Client: My target is a YokU family protein from Bacillaceae: MQCKWCNSVNAFDSLEPAYWELPDGTRAVEMKDVPSIKCPDCDMVYIEEDMIEKIETHLMLINTKNLGATFTFKEFMDQPTLLKKNYFALNENS

My starting nanobody, numbered sequentially along its chain, is: QVQLQESGGGLVQAGGSLRLSCAASEHTLSIHRMGWFRQAPGKEREFVAAINWDDGSTYYADSVKGRFTISRDNAKRTQYLQMSSLKPEDTAVYYCAAAPEIGTKADRVYGEYWGQGTQVTVSS

The two are predicted to dock like this:
Amino acid sequence: MQCKWCNSVNAFDSLEPAYWELPDGTRAVEMKDVPSIKCPDCDMVYIEEDMIEKIETHLMLINTKNLGATFTFKEFMDQPTLLKKNYFALNENS
Amino acid sequence: QVQLQESGGGLVQAGGSLRLSCAASEHTLSIHRMGWFRQAPGKEREFVAAINWDDGSTYYADSVKGRFTISRDNAKRTQYLQMSSLKPEDTAVYYCAAAPEIGTKADRVYGEYWGQGTQVTVSS
Repeated sequence: MQCKWCNSVNAFDSLEPAYWELPDGTRAVEMKDVPSIKCPDCDMVYIEEDMIEKIETHLMLINTKNLGATFTFKEFMDQPTLLKKNYFALNENS
Repeated sequence: QVQLQESGGGLVQAGGSLRLSCAASEHTLSIHRMGWFRQAPGKEREFVAAINWDDGSTYYADSVKGRFTISRDNAKRTQYLQMSSLKPEDTAVYYCAAAPEIGTKADRVYGEYWGQGTQVTVSS
């Protein structure tokens, strides 16, 4: 696939570590096995924007207290979402 | 949080030149790569050029090779895009971008930082 940072056609899907600051600002965490793109020609590793949005949206919807300092993308995405049915009701009150 | 500030955009006639600059704010962030992207009206944002911060290796989109040159000044935390032989097709908002070193601590450790953009308009 095409690399975003050098236009090589040799970029490929990879599972890589990434670091996130939690939305409450209390700590940074290491997320393992994040779906990423790796380019062998320029050595860049990056996460596509739709995946970043997915991860950041999920961070806002889960209770992070049960996650340690290090966890996998799968463990992260498997967390139950909080107040999912009431999300739009909260927006109506603002 | 890293802030990126672009400058040097403007109006130029076809065949002309412009130099874009992008400075990164003072911060604890270790930058791995900086680059330029552009977005013309009604089009998706596309890659223009990038430079590795440690060794200075450069990468260019095919549409700009031989016309644009990216460079850096590590002491000033600034990258430059020298644009020559400009064409009307180069008209776009140009965005500065920076990617941190993987595993370094920053405000947003997972991704990239973007400037607000600077308009480049090339008249025929």

How does it sit?

Consultant: The structures and binding effects are all computed and could be mistaken. The binder's Arg33, Phe37, Phe47, Ala99 and Glu112 surround the target's loop residue Trp5, while binder His32 and Tyr59 meet target Met44 and Cys6/Cys42, respectively. CDR3 also reaches the target's strand residues Tyr19, Trp20 and Val45, and its helical Ile52 and Glu56.

Client: Do R33M, I102Y, G111R and E112T together favour or disfavour binding?

Consultant: They are predicted to favour it, and this design becomes the incumbent. In CDR1, Met33 keeps arginine's packing on target Trp5, Cys42 and Met44 but loses its hydrogen bond to the Cys42 backbone. In CDR3, Tyr102 extends beyond target Val45 to Glu16 and Pro17, bonding to the latter's backbone. Arg111 forms a salt bridge with target Glu56, impossible for glycine. Thr112 trades a salt bridge with target Lys4 for a hydrogen bond and still packs on Trp5, though no longer bonding to it. No single substitution can take the credit.

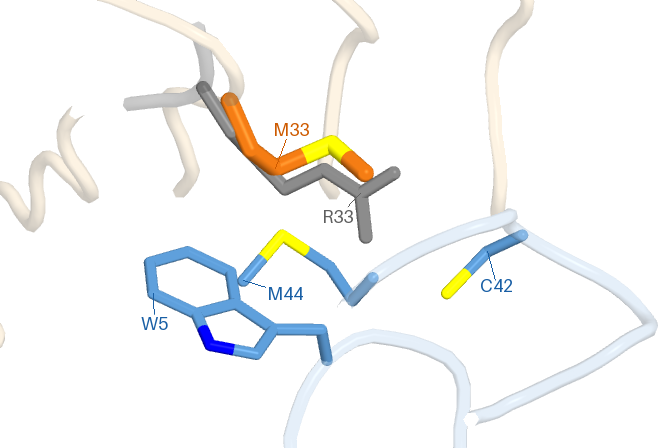
R33M beside target Trp5, Cys42 and Met44, with the old side chain gray, the new one orange and target residues blue. These views use one predicted model apiece and draw its polar contacts as dashes; the discussion ignores those that don't recur across predictions.

Client: What is the impact of A50L, G103A, R108Q and T112D?

Consultant: Predicted binding strength falls sharply, with no reliable pose. In the incumbent, CDR2's Ala50 and CDR3's Thr112 both lie against target Trp5, whereas Gly103 and Arg108 make little contact. Leucine may crowd the ring, or aspartate may suit it poorly.

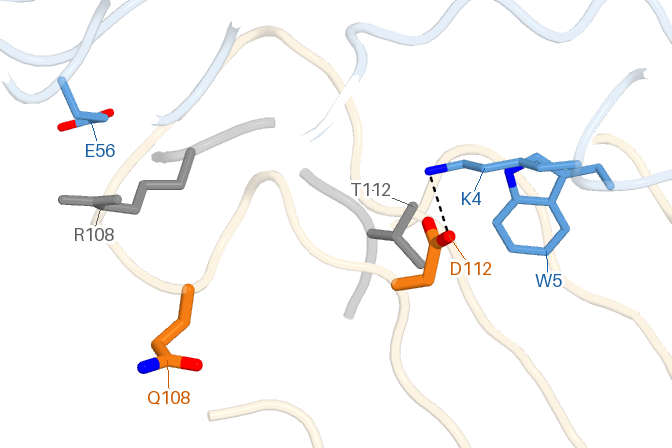
T112D and R108Q with target Lys4, Trp5 and Glu56.

Client: I need at least the incumbent's binding. Does A50M clear that bar?

Consultant: No, it is predicted to fall far short and finds no dependable placement. Alanine's methyl group already reaches target Trp5, so methionine probably lacks room.

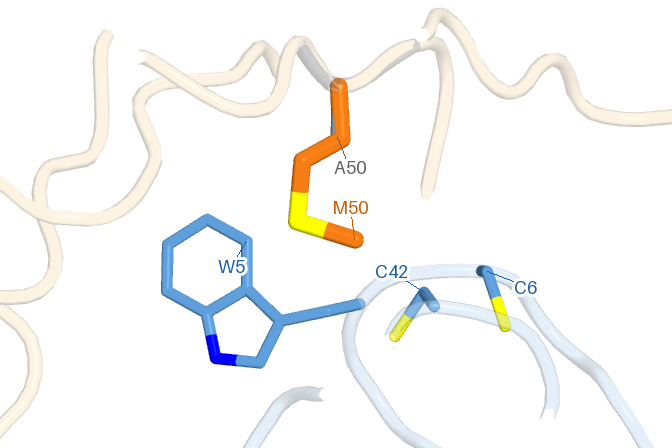
A50M laid onto the earlier pose, with target Trp5, Cys6 and Cys42.

Client: Do Y102H and R111W weaken the interaction?

Consultant: Yes, greatly, in the prediction, and the pose becomes uncertain. Histidine may not reproduce tyrosine's contacts around target Pro17, and tryptophan cannot form a salt bridge with target Glu56. Either could be responsible.

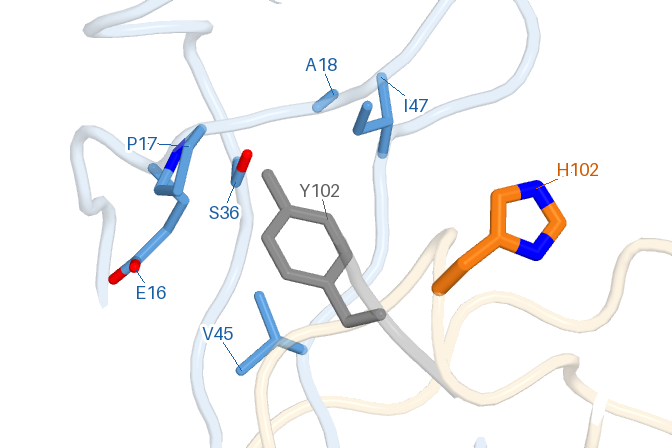
Y102H laid onto the earlier pose, near target Glu16, Pro17 and Val45.

Client: Does A50P favour or disfavour binding?

Consultant: It is expected to disfavour binding strongly, leaving no trustworthy pose. Proline restricts the backbone and lacks an amide hydrogen, so it may distort the binder where alanine supports target Trp5.

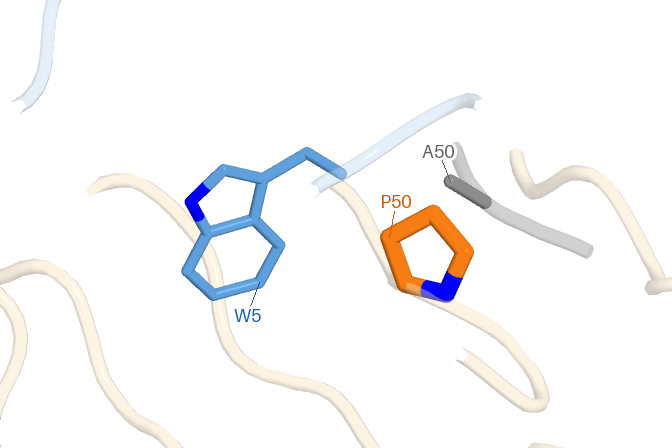
A50P with target Trp5.

Client: How does A97I affect binding strength in the next trial?

Consultant: Modelled strength drops steeply, and the binder has no settled position. Ala97, at the base of CDR3, also lies against target Trp5. Branched isoleucine probably takes space the ring needs.

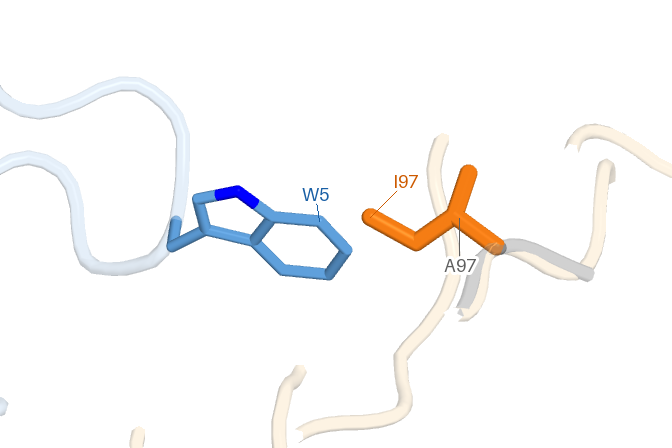
A97I laid onto the earlier pose, with target Trp5.

Client: Does R111H at least match the incumbent?

Consultant: No, predicted binding falls short, without a reliable pose. Histidine is shorter than arginine and mostly uncharged, so it is unlikely to preserve the salt bridge to target Glu56.

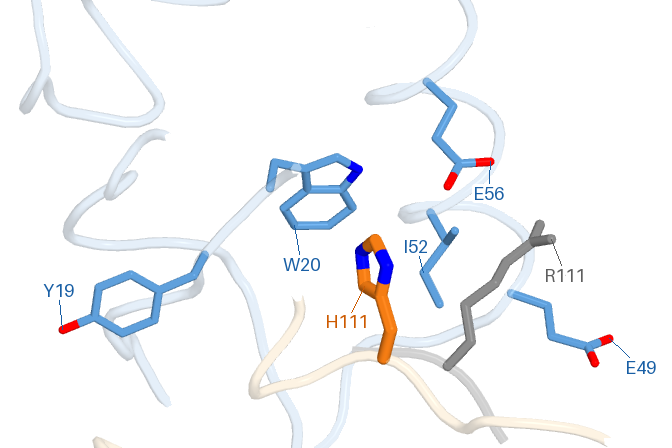
R111H with target Trp20, Ile52 and Glu56.

Client: Do P100A and D107S weaken the interaction?

Consultant: No, it is predicted to tighten, and both substitutions carry forward. CDR3 position 100 has no consistent target contact either way. Asp107 only grazes target Glu21, whereas Ser107 rests on target Tyr19. Binder Tyr110 also gains a backbone hydrogen bond with target Ile47, and framework Trp114 meets target Glu49. Removing a negative charge near a glutamate may help, as may freeing the loop from proline, but this trial cannot separate them.

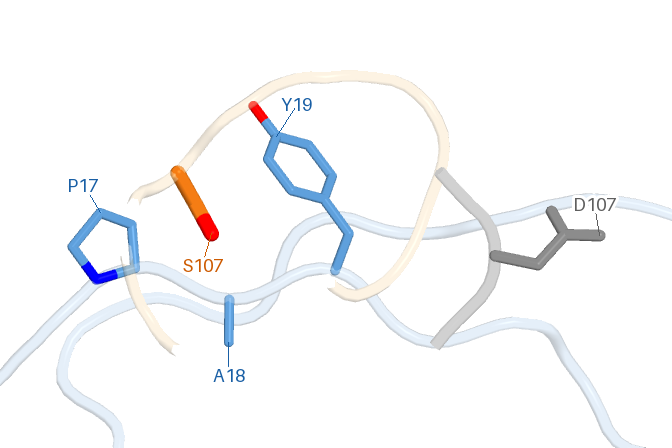
D107S with target Pro17, Ala18 and Tyr19, the old binder laid onto the new pose.

Client: Is T104S favourable or unfavourable?

Consultant: Favourable, by prediction, and it joins the incumbent. Thr104 has no lasting target contact, while Ser104 lies against target Tyr19. Losing the methyl group may let this part of CDR3 approach the ring.

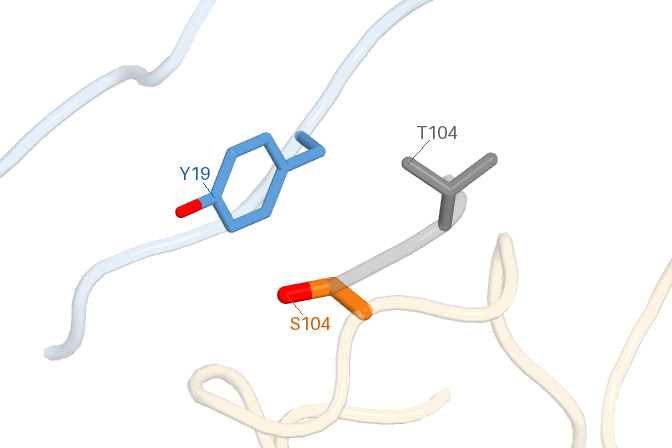
T104S with target Tyr19.

Client: What do M34F and R111K do to binding strength?

Consultant: Computed strength decreases greatly, and the pose shifts. CDR1 position 34 only brushes target Trp5 in both designs. Arg111 by now bonds to the target's Tyr19 backbone, packs on Trp20 and Ile52, and pairs with Glu56; lysine keeps only Ile52. Charge alone may not replace arginine's broad, flat end group, although Phe34 could also contribute.

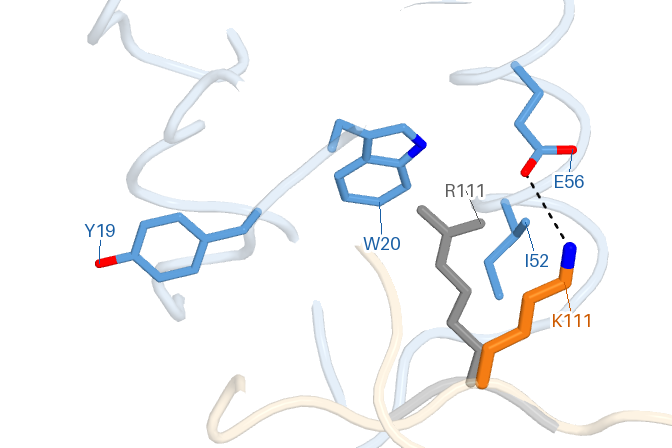
R111K with target Tyr19, Trp20, Ile52 and Glu56.

Client: Does a variant with A50V, Y59N, S107D and R108Y clear the incumbent's bar?

Consultant: No, it is predicted to miss widely, with no credible pose. Valine adds bulk beside target Trp5, asparagine removes the CDR2 ring covering target Cys6 and Cys42, and aspartate restores the charge at 107. Arg108 only skims target Val45. The blame cannot be assigned.

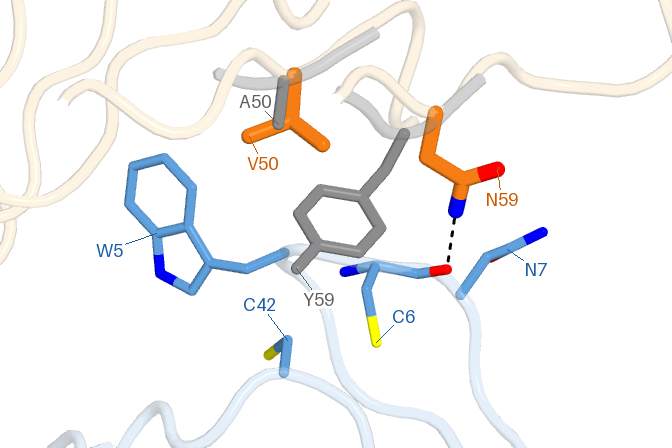
Y59N and A50V with target Trp5, Cys6, Asn7 and Cys42.

Client: Do A99L, A106S, R108L and T112E weaken the interaction?

Consultant: Yes, severely, according to the prediction, and the placement is unresolved. CDR3's Ala99 fits against target Trp5 and Met44, where leucine may be too large. Glutamate replaces the threonine bonded to target Lys4, while positions 106 and 108 make only glancing contacts beforehand.

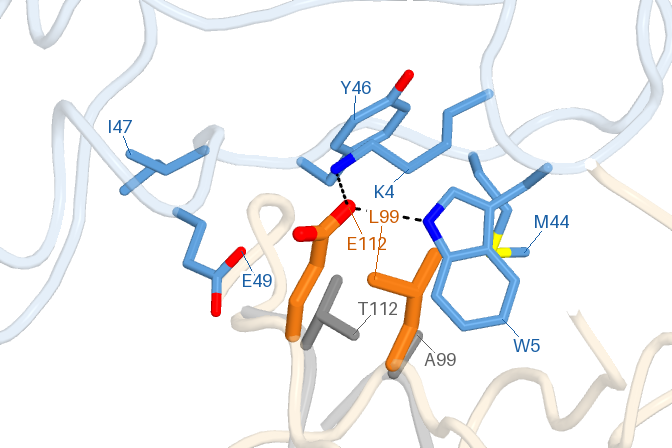
T112E and A99L with target Lys4, Trp5 and Met44.

Client: Do G35L, A97P, R108G and R111I favour binding?

Consultant: They are predicted to disfavour it heavily, and no convincing pose emerges. Binder Gly35 and Ala97 border target Trp5, so bulk or backbone strain could disturb its pocket. Isoleucine at 111 also cannot pair with target Glu56. Any of the substitutions may contribute.

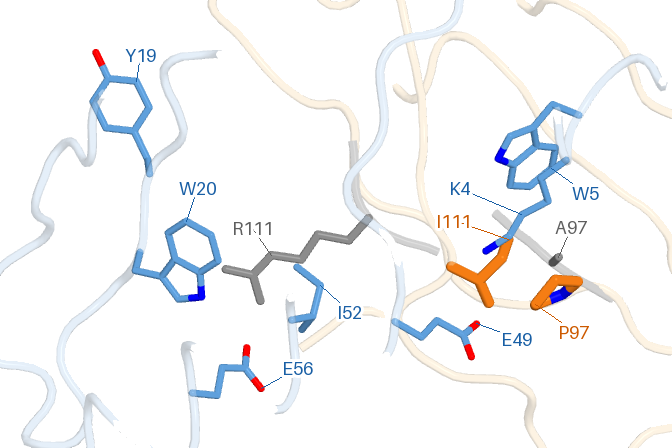
R111I and A97P laid onto the earlier pose, with target Trp5, Trp20 and Glu56.

Client: What is the impact of S107V?

Consultant: Expected binding strength decreases. Serine lightly touches target Pro17, Ala18 and Tyr19 in the incumbent, whereas valine grazes only Tyr19. A branched side chain without a hydroxyl may fit this spot less well.

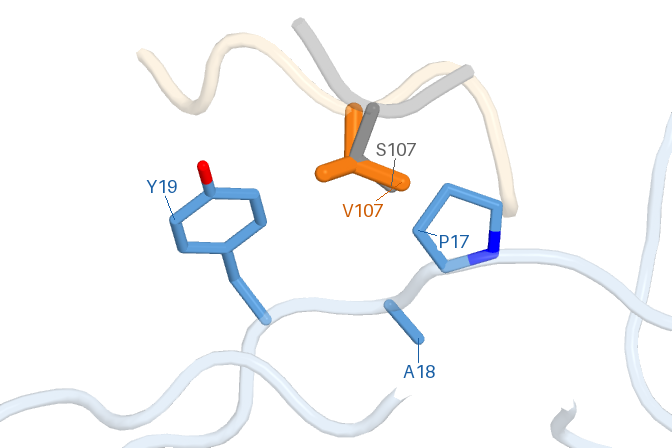
S107V with target Pro17, Ala18 and Tyr19.

Client: Is a variant with A50G and S107T at least as good as the incumbent?

Consultant: No, its modelled binding falls far short. Thr107 packs on target Tyr19, but Gly50 loses alanine's contact with target Trp5. A gap beside that ring is a plausible cause, though threonine's branching may also matter.

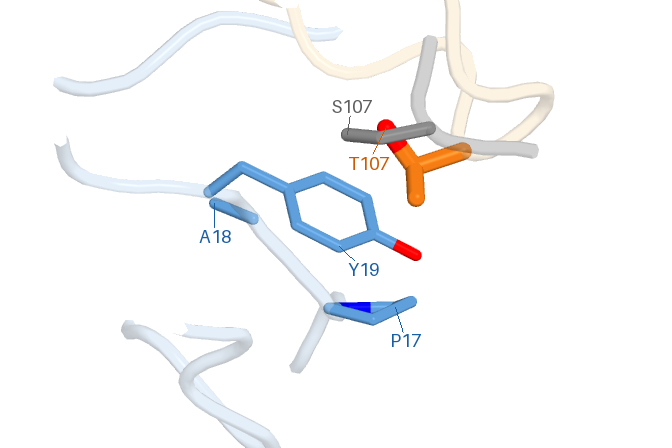
S107T with target Pro17, Ala18 and Tyr19.

Client: Does A106S alone weaken the interaction?

Consultant: No, it is predicted to tighten greatly, making this the incumbent. Both side chains merely brush target Tyr19, so their contacts do not explain the gain. Its earlier failure in combination therefore seems due to the accompanying substitutions.

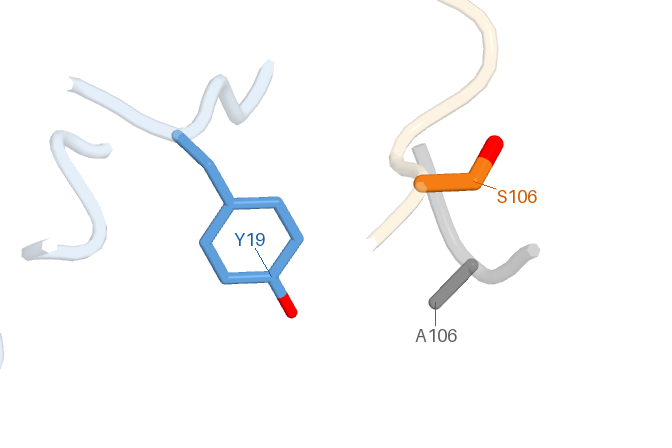
A106S with target Tyr19, the old binder laid onto the new pose.

Client: Does S107N favour or disfavour binding?

Consultant: It strongly disfavours predicted binding. Ser107 now bonds to the target's Pro17 backbone and packs on Pro17 and Tyr19. Asparagine bonds to the Tyr19 backbone instead and loses Pro17, while binder Tyr102 gains contact with target Trp20. The longer side chain may hold CDR3 in a less suitable position.

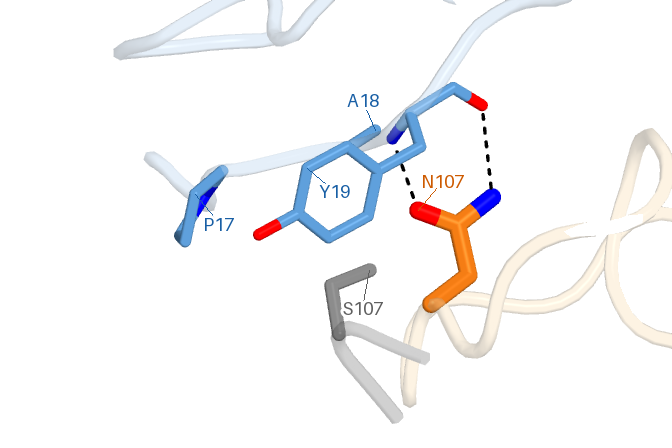
S107N with target Pro17, Ala18 and Tyr19.

Client: Which design is best overall?

Consultant: The one carrying R33M, P100A, I102Y, T104S, A106S, D107S, G111R and E112T. It has a confidently modelled interface and far stronger predicted binding than the start. Its sequence is: QVQLQESGGGLVQAGGSLRLSCAASEHTLSIHMMGWFRQAPGKEREFVAAINWDDGSTYYADSVKGRFTISRDNAKRTQYLQMSSLKPEDTAVYYCAAAAEYGSKSSRVYRTYWGQGTQVTVSS

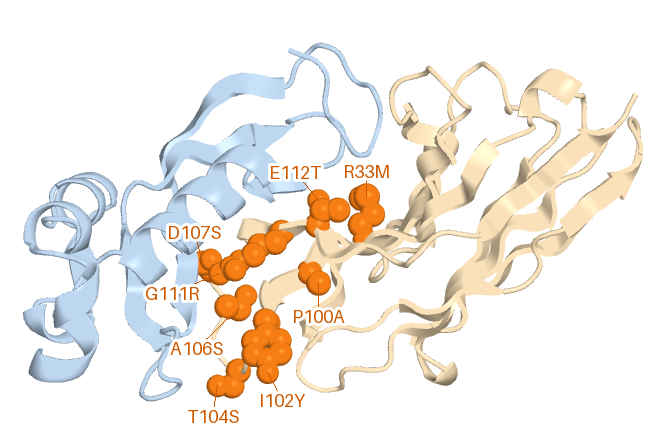
The final complex, target pale blue and binder pale orange, with changed side chains as orange spheres.

Client: What does this target want from a binder?

Consultant: The predictions favour a close-fitting pocket for target Trp5, lined by binder Met33, Phe37, Phe47 and alanines at 50, 97 and 99. Beside it, binder Thr112 bonds to target Lys4, Tyr59 covers the target's Cys6 and Cys42, and Trp114 bonds to its Glu49.

Along CDR3, Val109 packs on the target's strands, and Tyr110 pairs backbone to backbone with target Val45 and Ile47. Binder Tyr102 ends up against target Glu21. The predictions favour arginine at 111, spanning target Trp20, Ile52 and Glu56, and small, polar serines at 104, 106 and 107, around the target's Pro17 and Tyr19.

They argue against enlarging the pocket's alanines, putting glycine or proline at 50, replacing Arg111, or going larger than serine at 107, though some of that evidence comes only from combined substitutions.